Side-chain choices in a nanobody against a Bacillaceae response regulator

The nanobody in this tutorial covers a patch of helix and neighboring loops on a two-component system response regulator from Bacillaceae. The helical part presents two tryptophans, a phenylalanine, an isoleucine and two glutamines, while the loops mix aspartates, serines and a lysine with more hydrophobic residues.

Target sequence: MYTVVLVDDSWFIRQWLKQILEQTDRYQVIAESSNGREALPIYKKHHPDIVIMDLIMDDLDGFQTLSLMKRLFPDAKVIMCSSLAQPHIIQRCLDLGAKDFIEKPYFEDLTRKLDKVLID

Starting nanobody sequence: QVQLQESGGGLVQPGGSLRLSCAASGFTDELILESWVRQAPGEGREWVSRIFADGSAKYYADSVKGRFTIARDNVKNTLYLLMDSLKSDDTAVYYCARVNLDYGTGRFTDYWGQGTQVTVSS

The two are predicted to dock like this:
Amino acid sequence: MYTVVLVDDSWFIRQWLKQILEQTDRYQVIAESSNGREALPIYKKHHPDIVIMDLIMDDLDGFQTLSLMKRLFPDAKVIMCSSLAQPHIIQRCLDLGAKDFIEKPYFEDLTRKLDKVLID
Amino acid sequence: QVQLQESGGGLVQPGGSLRLSCAASGFTDELILESWVRQAPGEGREWVSRIFADGSAKYYADSVKGRFTIARDNVKNTLYLLMDSLKSDDTAVYYCARVNLDYGTGRFTDYWGQGTQVTVSS
Repeated sequence: MYTVVLVDDSWFIRQWLKQILEQTDRYQVIAESSNGREALPIYKKHHPDIVIMDLIMDDLDGFQTLSLMKRLFPDAKVIMCSSLAQPHIIQRCLDLGAKDFIEKPYFEDLTRKLDKVLID
Repeated sequence: QVQLQESGGGLVQPGGSLRLSCAASGFTDELILESWVRQAPGEGREWVSRIFADGSAKYYADSVKGRFTIARDNVKNTLYLLMDSLKSDDTAVYYCARVNLDYGTGRFTDYWGQGTQVTVSS
């Protein structure tokens, strides 16, 4: 059972992702954050196998949060999840250390992408 | 000004029925999905039901499956929850909610109504 942390300011997006993941019997969501600032101490406390992280957040955005998380926890595995799916944005996420990118609200490939990061 | 206004709550006996309504107005960004969420005293939020903007891909929590029906009237811009075979465990405040995509920022934003009380008691 792989552990997941969800970081997204939308309660509904977090619950939607949780439903998809927990139907698989392979993934368990162990914590949630509604913002980037709390994501860092939540990661430190829980040490999840993977983080699914939004780009657009108030205060500390997803680029900033990803960058800090990879700096503080170099082994952190992060998939970015956003409506902003232009190629240059996706490439920027990958350059900052994200393992993959998921375009909201198209979650059909969510579990396949997690499997690729964690199992392959 | 955006508004979500619930109505139709009240006191019913076990086995009874209610229809909740939620009128939406003032929204200009893209609707992605609509939902009913409930919260009992001292408990967390429960995602009761969801419908996408085009009326497809309905979802129901296991606790209400077969008893509740979500529906949307696009002409009236109104969301409904038909609740049958009510149990004491269904007692909660019921919120209508929606998730919209803001074209200018790309942000998914949650909107919540004020809630309507449903009480199932003998």

All structures and binding outcomes here are computed predictions, and none comes from an experiment. Residues are numbered sequentially along each chain, without an antibody numbering scheme. Each variant is made from the best design so far, called the incumbent, and compared with it. Mutations are always in the binder, either in its three variable loops (CDR1 to CDR3) or in the supporting framework.

1. Arg107 in CDR3 forms salt bridges with the target's Asp9 and Asp58 and rests against its Ile56. Does the Arg107Tyr variant gain or lose affinity? It is predicted to lose a great deal. No reliable bound structure emerges, so the new contacts are unknown, but a neutral tyrosine presumably cannot replace a positive charge beside two aspartates.

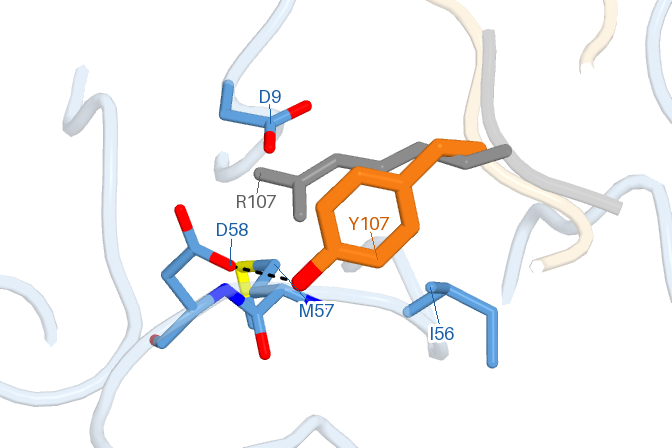
Arg107Tyr is shown with the old side chain in gray, the new one in orange, and target residues Asp9, Ile56, Met57 and Asp58 in blue. These views use one predicted model apiece and draw its polar contacts as dashes; the text goes by what most predictions agree on, which may be fewer bonds.

2. Arg50 in CDR2 only grazes the target's Trp16, while binder Arg107 pairs with the two aspartates. How would Arg50Thr together with Arg107Lys change the interaction? It would weaken it sharply, according to the prediction, which leaves the binder's placement uncertain. Lysine keeps the charge, so arginine's reach and forked hydrogen-bonding group may matter too, although the mutation at position 50 could also be responsible.

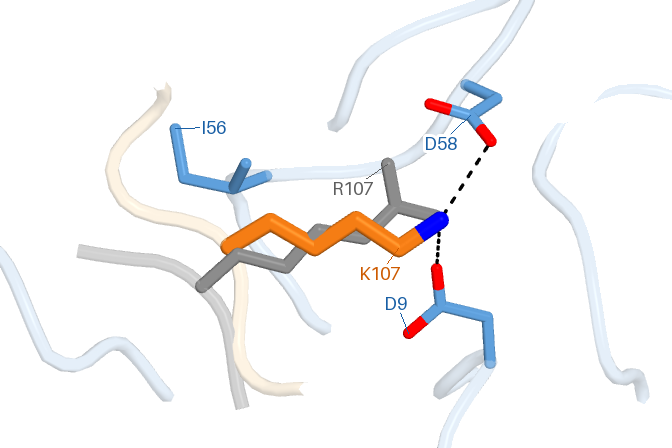
Arg107Lys is shown with target residues Asp9, Ile56 and Asp58.

3. Gly106 in CDR3 makes a backbone hydrogen bond to the target's Ser83. Is the Gly106Phe variant a stronger binder? No, it is predicted to be far weaker, and the complex cannot be modelled with confidence. Glycine takes little room and allows backbone angles that other residues resist, and the loop may need either property here.

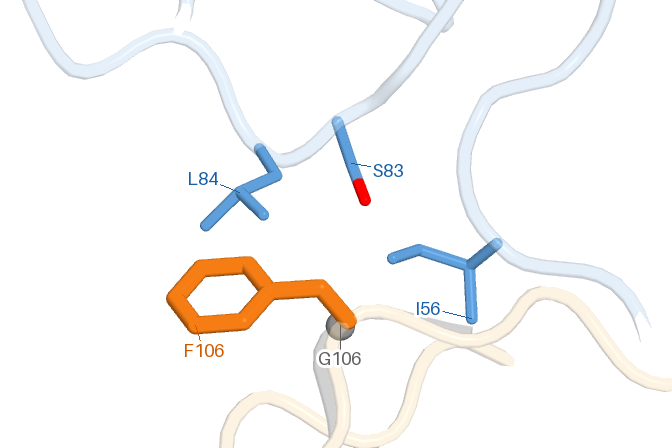
Gly106Phe appears with the target's Ile56, Ser83 and Leu84.

4. Leu33 in CDR1 lies against the target's Trp16, and Ala57 in CDR2 has no lasting contact with the target. Do Leu33Phe and Ala57Ser together sacrifice binding strength? No, predicted strength improves, and this variant becomes the incumbent. Phe33 touches the target's Phe12 as well as Trp16, while Ser57 stays out of contact. The added aromatic packing is the likelier cause, though this variant alone cannot separate the two mutations.

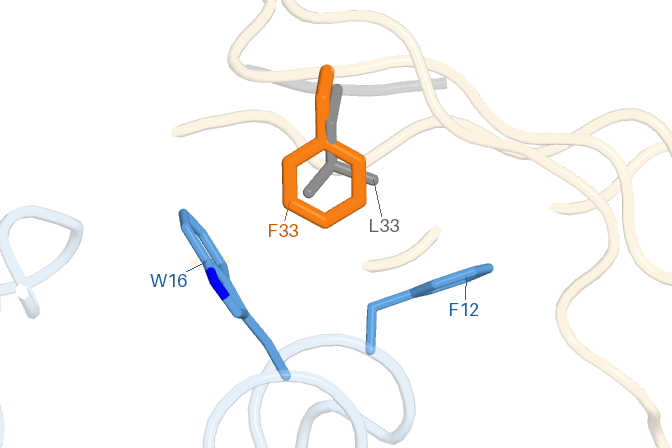
Leu33Phe is drawn with target residues Phe12 and Trp16.

5. Ser35 in CDR1 sits against the target's Phe12. Is binding lost with Ser35Asp? Yes, computed binding declines steeply, and no dependable arrangement of the complex is found. A likely reason is that aspartate must give up water to lie beside a nonpolar ring, which costs far more for a charged group than for serine's hydroxyl.

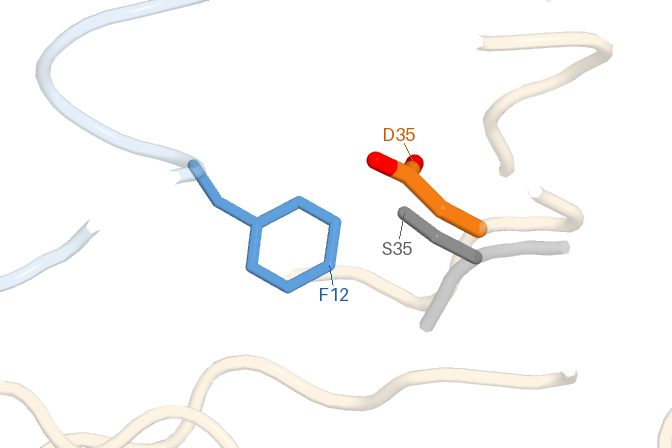
Ser35Asp is shown beside the target's Phe12.

6. Val99 in CDR3 also touches the target's Phe12. Does Val99Leu reduce binding? No, it greatly increases predicted binding, and Leu99 joins Phe33 and Ser57 in the incumbent. Leucine retains the Phe12 contact and reaches the target's Ile13 and Trp16, while binder Asp110 gains a hydrogen bond to the backbone of Phe12. The longer side chain probably fills hydrophobic space that valine leaves empty.

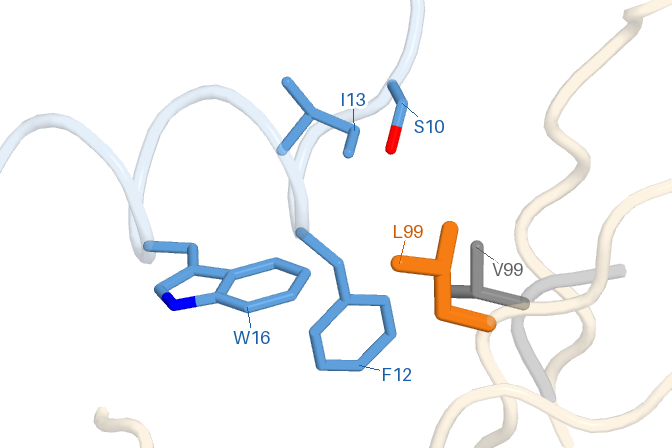
Val99Leu appears with target residues Ser10, Phe12, Ile13 and Trp16.

7. The incumbent still has Ser35 against the target's Phe12. Does the Ser35His variant gain or lose affinity? It loses heavily in the prediction. Histidine still meets Phe12, but binder Asp110 loses its bond to that residue's backbone. The target's Gln19 parts from binder Trp47 and Tyr59 and hydrogen-bonds to binder Arg50 instead. These scattered changes suggest that the ring is too large and shifts the whole interface.

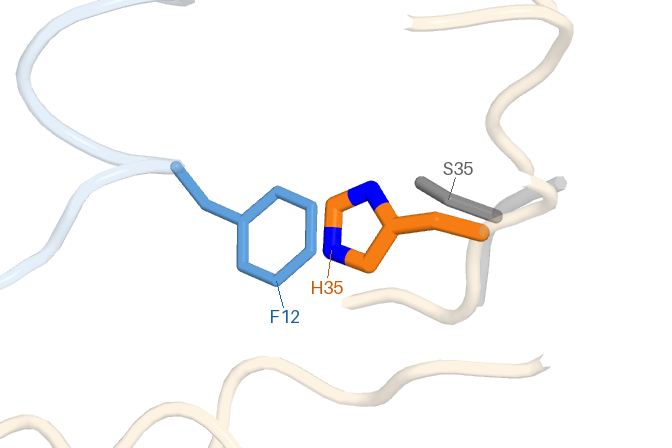
Ser35His is drawn with the target's Phe12.

8. Ile32 in CDR1 leans on the target's Trp16, and Arg98 in CDR3 just brushes its Phe12. How would Ile32Leu with Arg98Pro change the interaction? The pair is expected to weaken it severely. Leu32 keeps Trp16 and adds the target's Pro105, and Pro98 remains at the margin of Phe12, but binder Asp110 loses its bond to the Phe12 backbone. Proline may distort the base of CDR3, although neither mutation is tested alone.

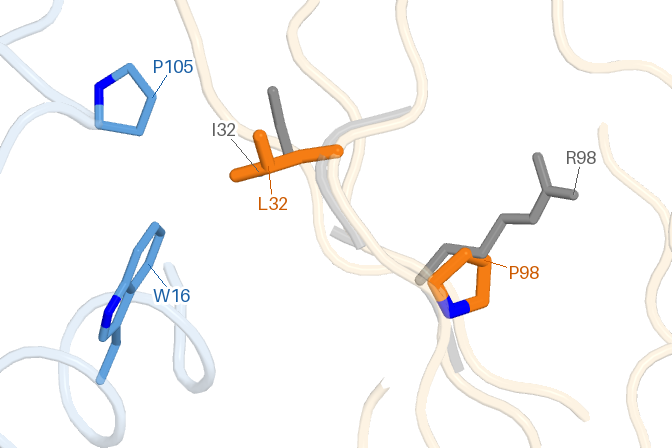
Ile32Leu and Arg98Pro are shown with target residues Trp16 and Pro105.

9. Asp102 in CDR3 makes no consistent contact with the target. Is the Asp102Asn variant a stronger binder? No, it is predicted to bind about as well, and the incumbent keeps its aspartate. Asparagine finds no steady partner either, which probably explains why removing this charge matters so little.

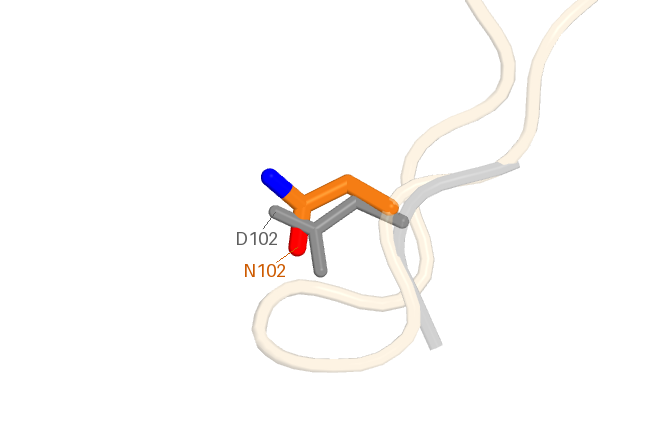
Asp102Asn is shown with no target residue near enough to draw.

10. Binder Arg98 has only a glancing contact with the target's Phe12. Does Arg98Phe sacrifice binding strength? Yes, much of the predicted strength is sacrificed. Phenylalanine scarcely reaches Phe12 either, while binder Ser35 loses contact with that ring and binder Arg50 gains a hydrogen bond to the target's Gln19. Direct contacts do not explain so large a loss. Since the proline variant also fares badly, Arg98 may help hold CDR3 in shape.

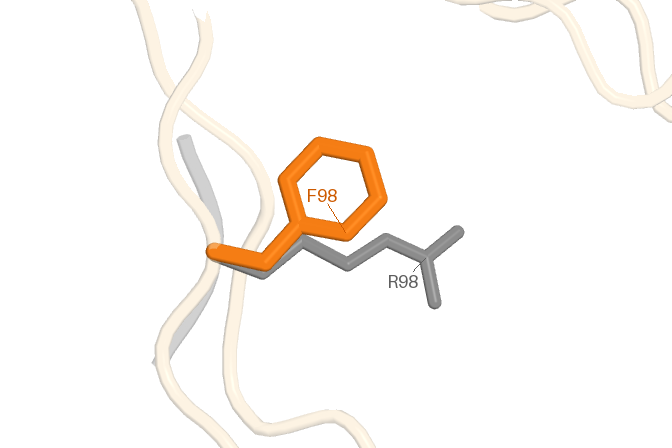
Arg98Phe appears alone, as no target residue lies close enough to be drawn.

11. In CDR3, Leu101 skims the target's Ser83, and Phe108 nestles against its Ile13, Lys104 and Pro105. Is binding lost with Leu101Glu plus Phe108Leu? Yes, modelled binding declines. Glu101 remains in faint contact with Ser83, and Leu108 keeps Ile13 and Lys104 but misses Pro105. Binder Leu99 also comes away from the target's Phe12. Reduced packing from the smaller side chain is a plausible cause, though the new charge may contribute.

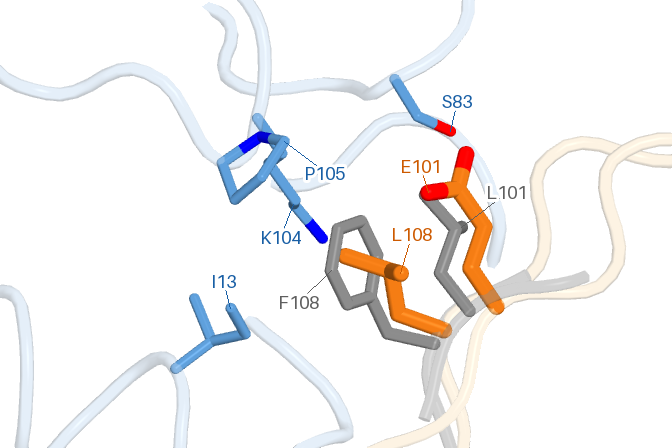
Phe108Leu and Leu101Glu are drawn with the target's Ile13, Ser83, Lys104 and Pro105.

12. The incumbent's Arg107 retains its salt bridges to the target's Asp9 and Asp58. Does Arg107Phe reduce binding? Yes, it reduces predicted binding greatly. The ring settles against the target's Ile56, and the salt bridges disappear. Taken with the tyrosine variant, this suggests that hydrophobic contact cannot make up for leaving the acidic pair without a partner.

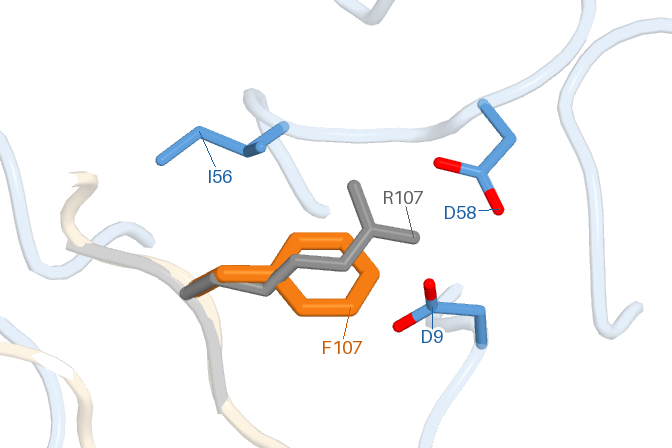
Arg107Phe is shown with target residues Asp9, Ile56 and Asp58.

13. Binder Gly106 bonds through its backbone to the target's Ser83, and binder Phe108 covers the target's Ile13, Lys104 and Pro105. Does a variant with Gly106Asp and Phe108Pro gain or lose affinity? It loses computed affinity by a wide margin. Asp106 preserves the Ser83 bond, and Pro108 touches Ile13 and Lys104, leaving Pro105 to binder Ile32. Either mutation could strain the loop, and the missing ring or the extra negative charge near the target's aspartates could add to the cost.

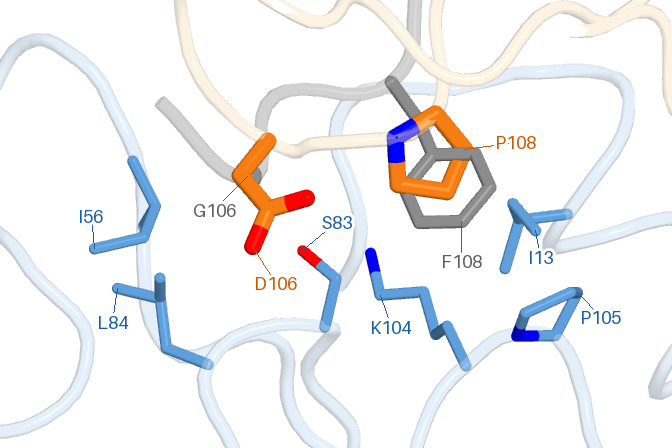
Phe108Pro and Gly106Asp appear with target residues Ile13, Ile56, Ser83, Leu84, Lys104 and Pro105.

14. Tyr103 in CDR3 has no stable contact with the target. How would Tyr103Arg change the interaction? It is predicted to strengthen it, so Arg103 enters the incumbent. The arginine only lightly touches the target's Tyr106, which hardly explains the gain. Longer-range attraction to a target with a net negative charge is one possibility, though removing the charge of binder Asp102 brings no similar benefit.

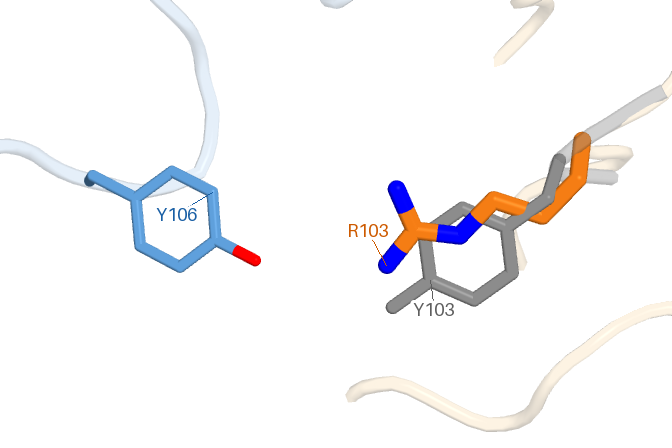
Tyr103Arg is drawn with the target's Tyr106.

15. Asp110 in CDR3 lies against the target's Ser10 and Phe12, hydrogen-bonding to Ser10 and to the backbone of Trp11 and Phe12. Is the Asp110Gly variant a stronger binder? No, it is modelled as a weaker one. Glycine loses these bonds and hardly reaches Phe12. Elsewhere, the target's Gln19 trades binder Trp47 and Tyr59 for Arg50, binder Ile32 meets target Pro105, and binder Arg103 hydrogen-bonds to target Tyr106. These additions apparently cannot replace a carboxylate capping the exposed backbone at the start of the helix.

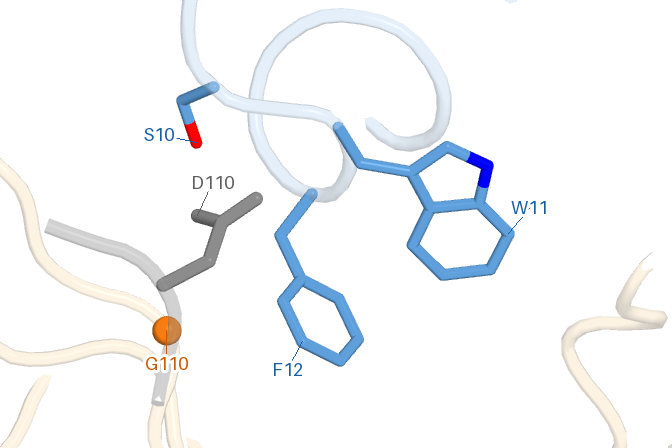
Asp110Gly is shown with target residues Ser10, Trp11 and Phe12.

16. Binder Ser35 still adjoins the target's Phe12, now in an incumbent that carries Leu99 and Arg103. Does Ser35Asp sacrifice binding strength in this setting? Yes, the predicted loss is large. Asp35 touches Phe12, but framework Trp47 pulls away from the target's Trp11, Phe12 and Trp16, and binder Arg50 gains a hydrogen bond to the target's Gln15. A charge here seems to disturb the aromatic packing despite the improvements elsewhere.

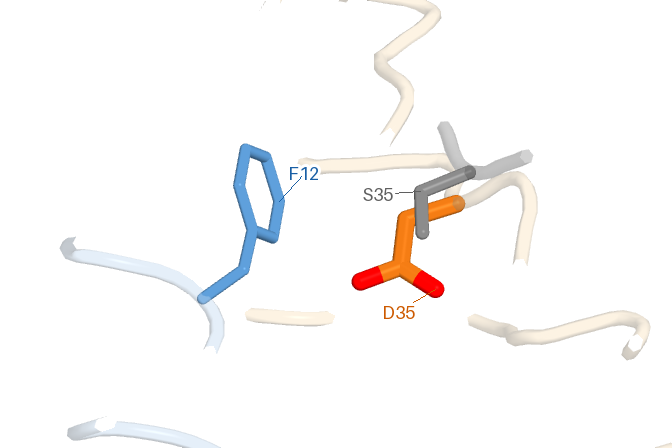
Ser35Asp appears with target residue Phe12.

17. Phe33 in CDR1 spans the target's Phe12 and Trp16. Is binding lost with Phe33Val? Yes, binding is predicted to decline. Valine reaches only Trp16, and binder Asp110 loses its bond to the Phe12 backbone, although binder Ile32 picks up target Pro105 and binder Arg50 bonds to target Gln19. Valine and the original leucine both miss Phe12, which supports the inference that a large ring suits this position.

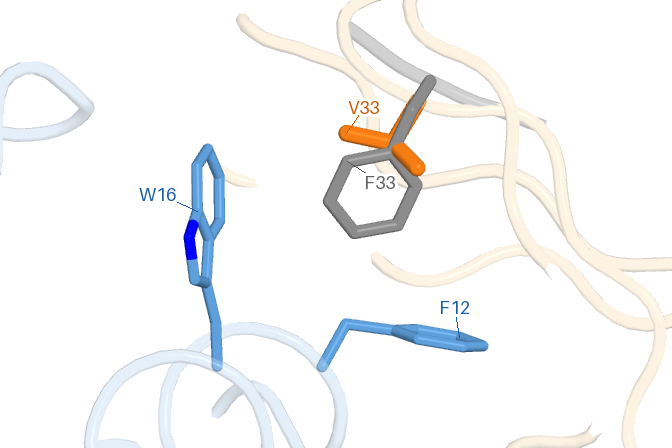
Phe33Val is drawn with the target's Phe12 and Trp16.

The best design overall is variant 14, which carries Leu33Phe, Ala57Ser, Val99Leu and Tyr103Arg. It is predicted to bind far better than the starting nanobody, and its interface is modelled with confidence.

Final nanobody sequence: QVQLQESGGGLVQPGGSLRLSCAASGFTDELIFESWVRQAPGEGREWVSRIFADGSSKYYADSVKGRFTIARDNVKNTLYLLMDSLKSDDTAVYYCARLNLDRGTGRFTDYWGQGTQVTVSS

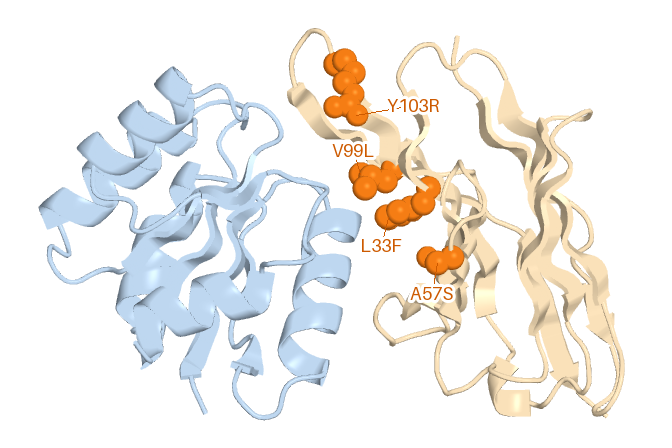
The whole final complex shows the target in pale blue and the binder in pale orange, with side chains that differ from the start as orange spheres.

What does this target want from a binder? The predictions favor close hydrophobic packing around its Trp11, Phe12, Ile13 and Trp16. On the binder, that means leucine at 99, an aromatic ring at 33 and a small, neutral serine at 35. Binder Val37, Arg45, Trp47, Phe52, Ala97 and Trp112 complete this surface, and Tyr59 bonds to the target's Gln19, though no variant tests those positions.

Around that core, the predictions favor matched polar groups: binder Arg107 for the target's Asp9 and Asp58, and binder Asp110 for its Ser10 and the start of the helix. They also favor arginine at binder positions 98 and 103, for reasons the contacts leave open, along with glycine at 106 and probably phenylalanine at 108, which is only varied alongside other mutations. The changes to avoid are bulk or negative charge at 35, an aromatic ring at 98, 106 or 107, a small side chain at 33 or 110, and, less certainly, proline at 98 or 108.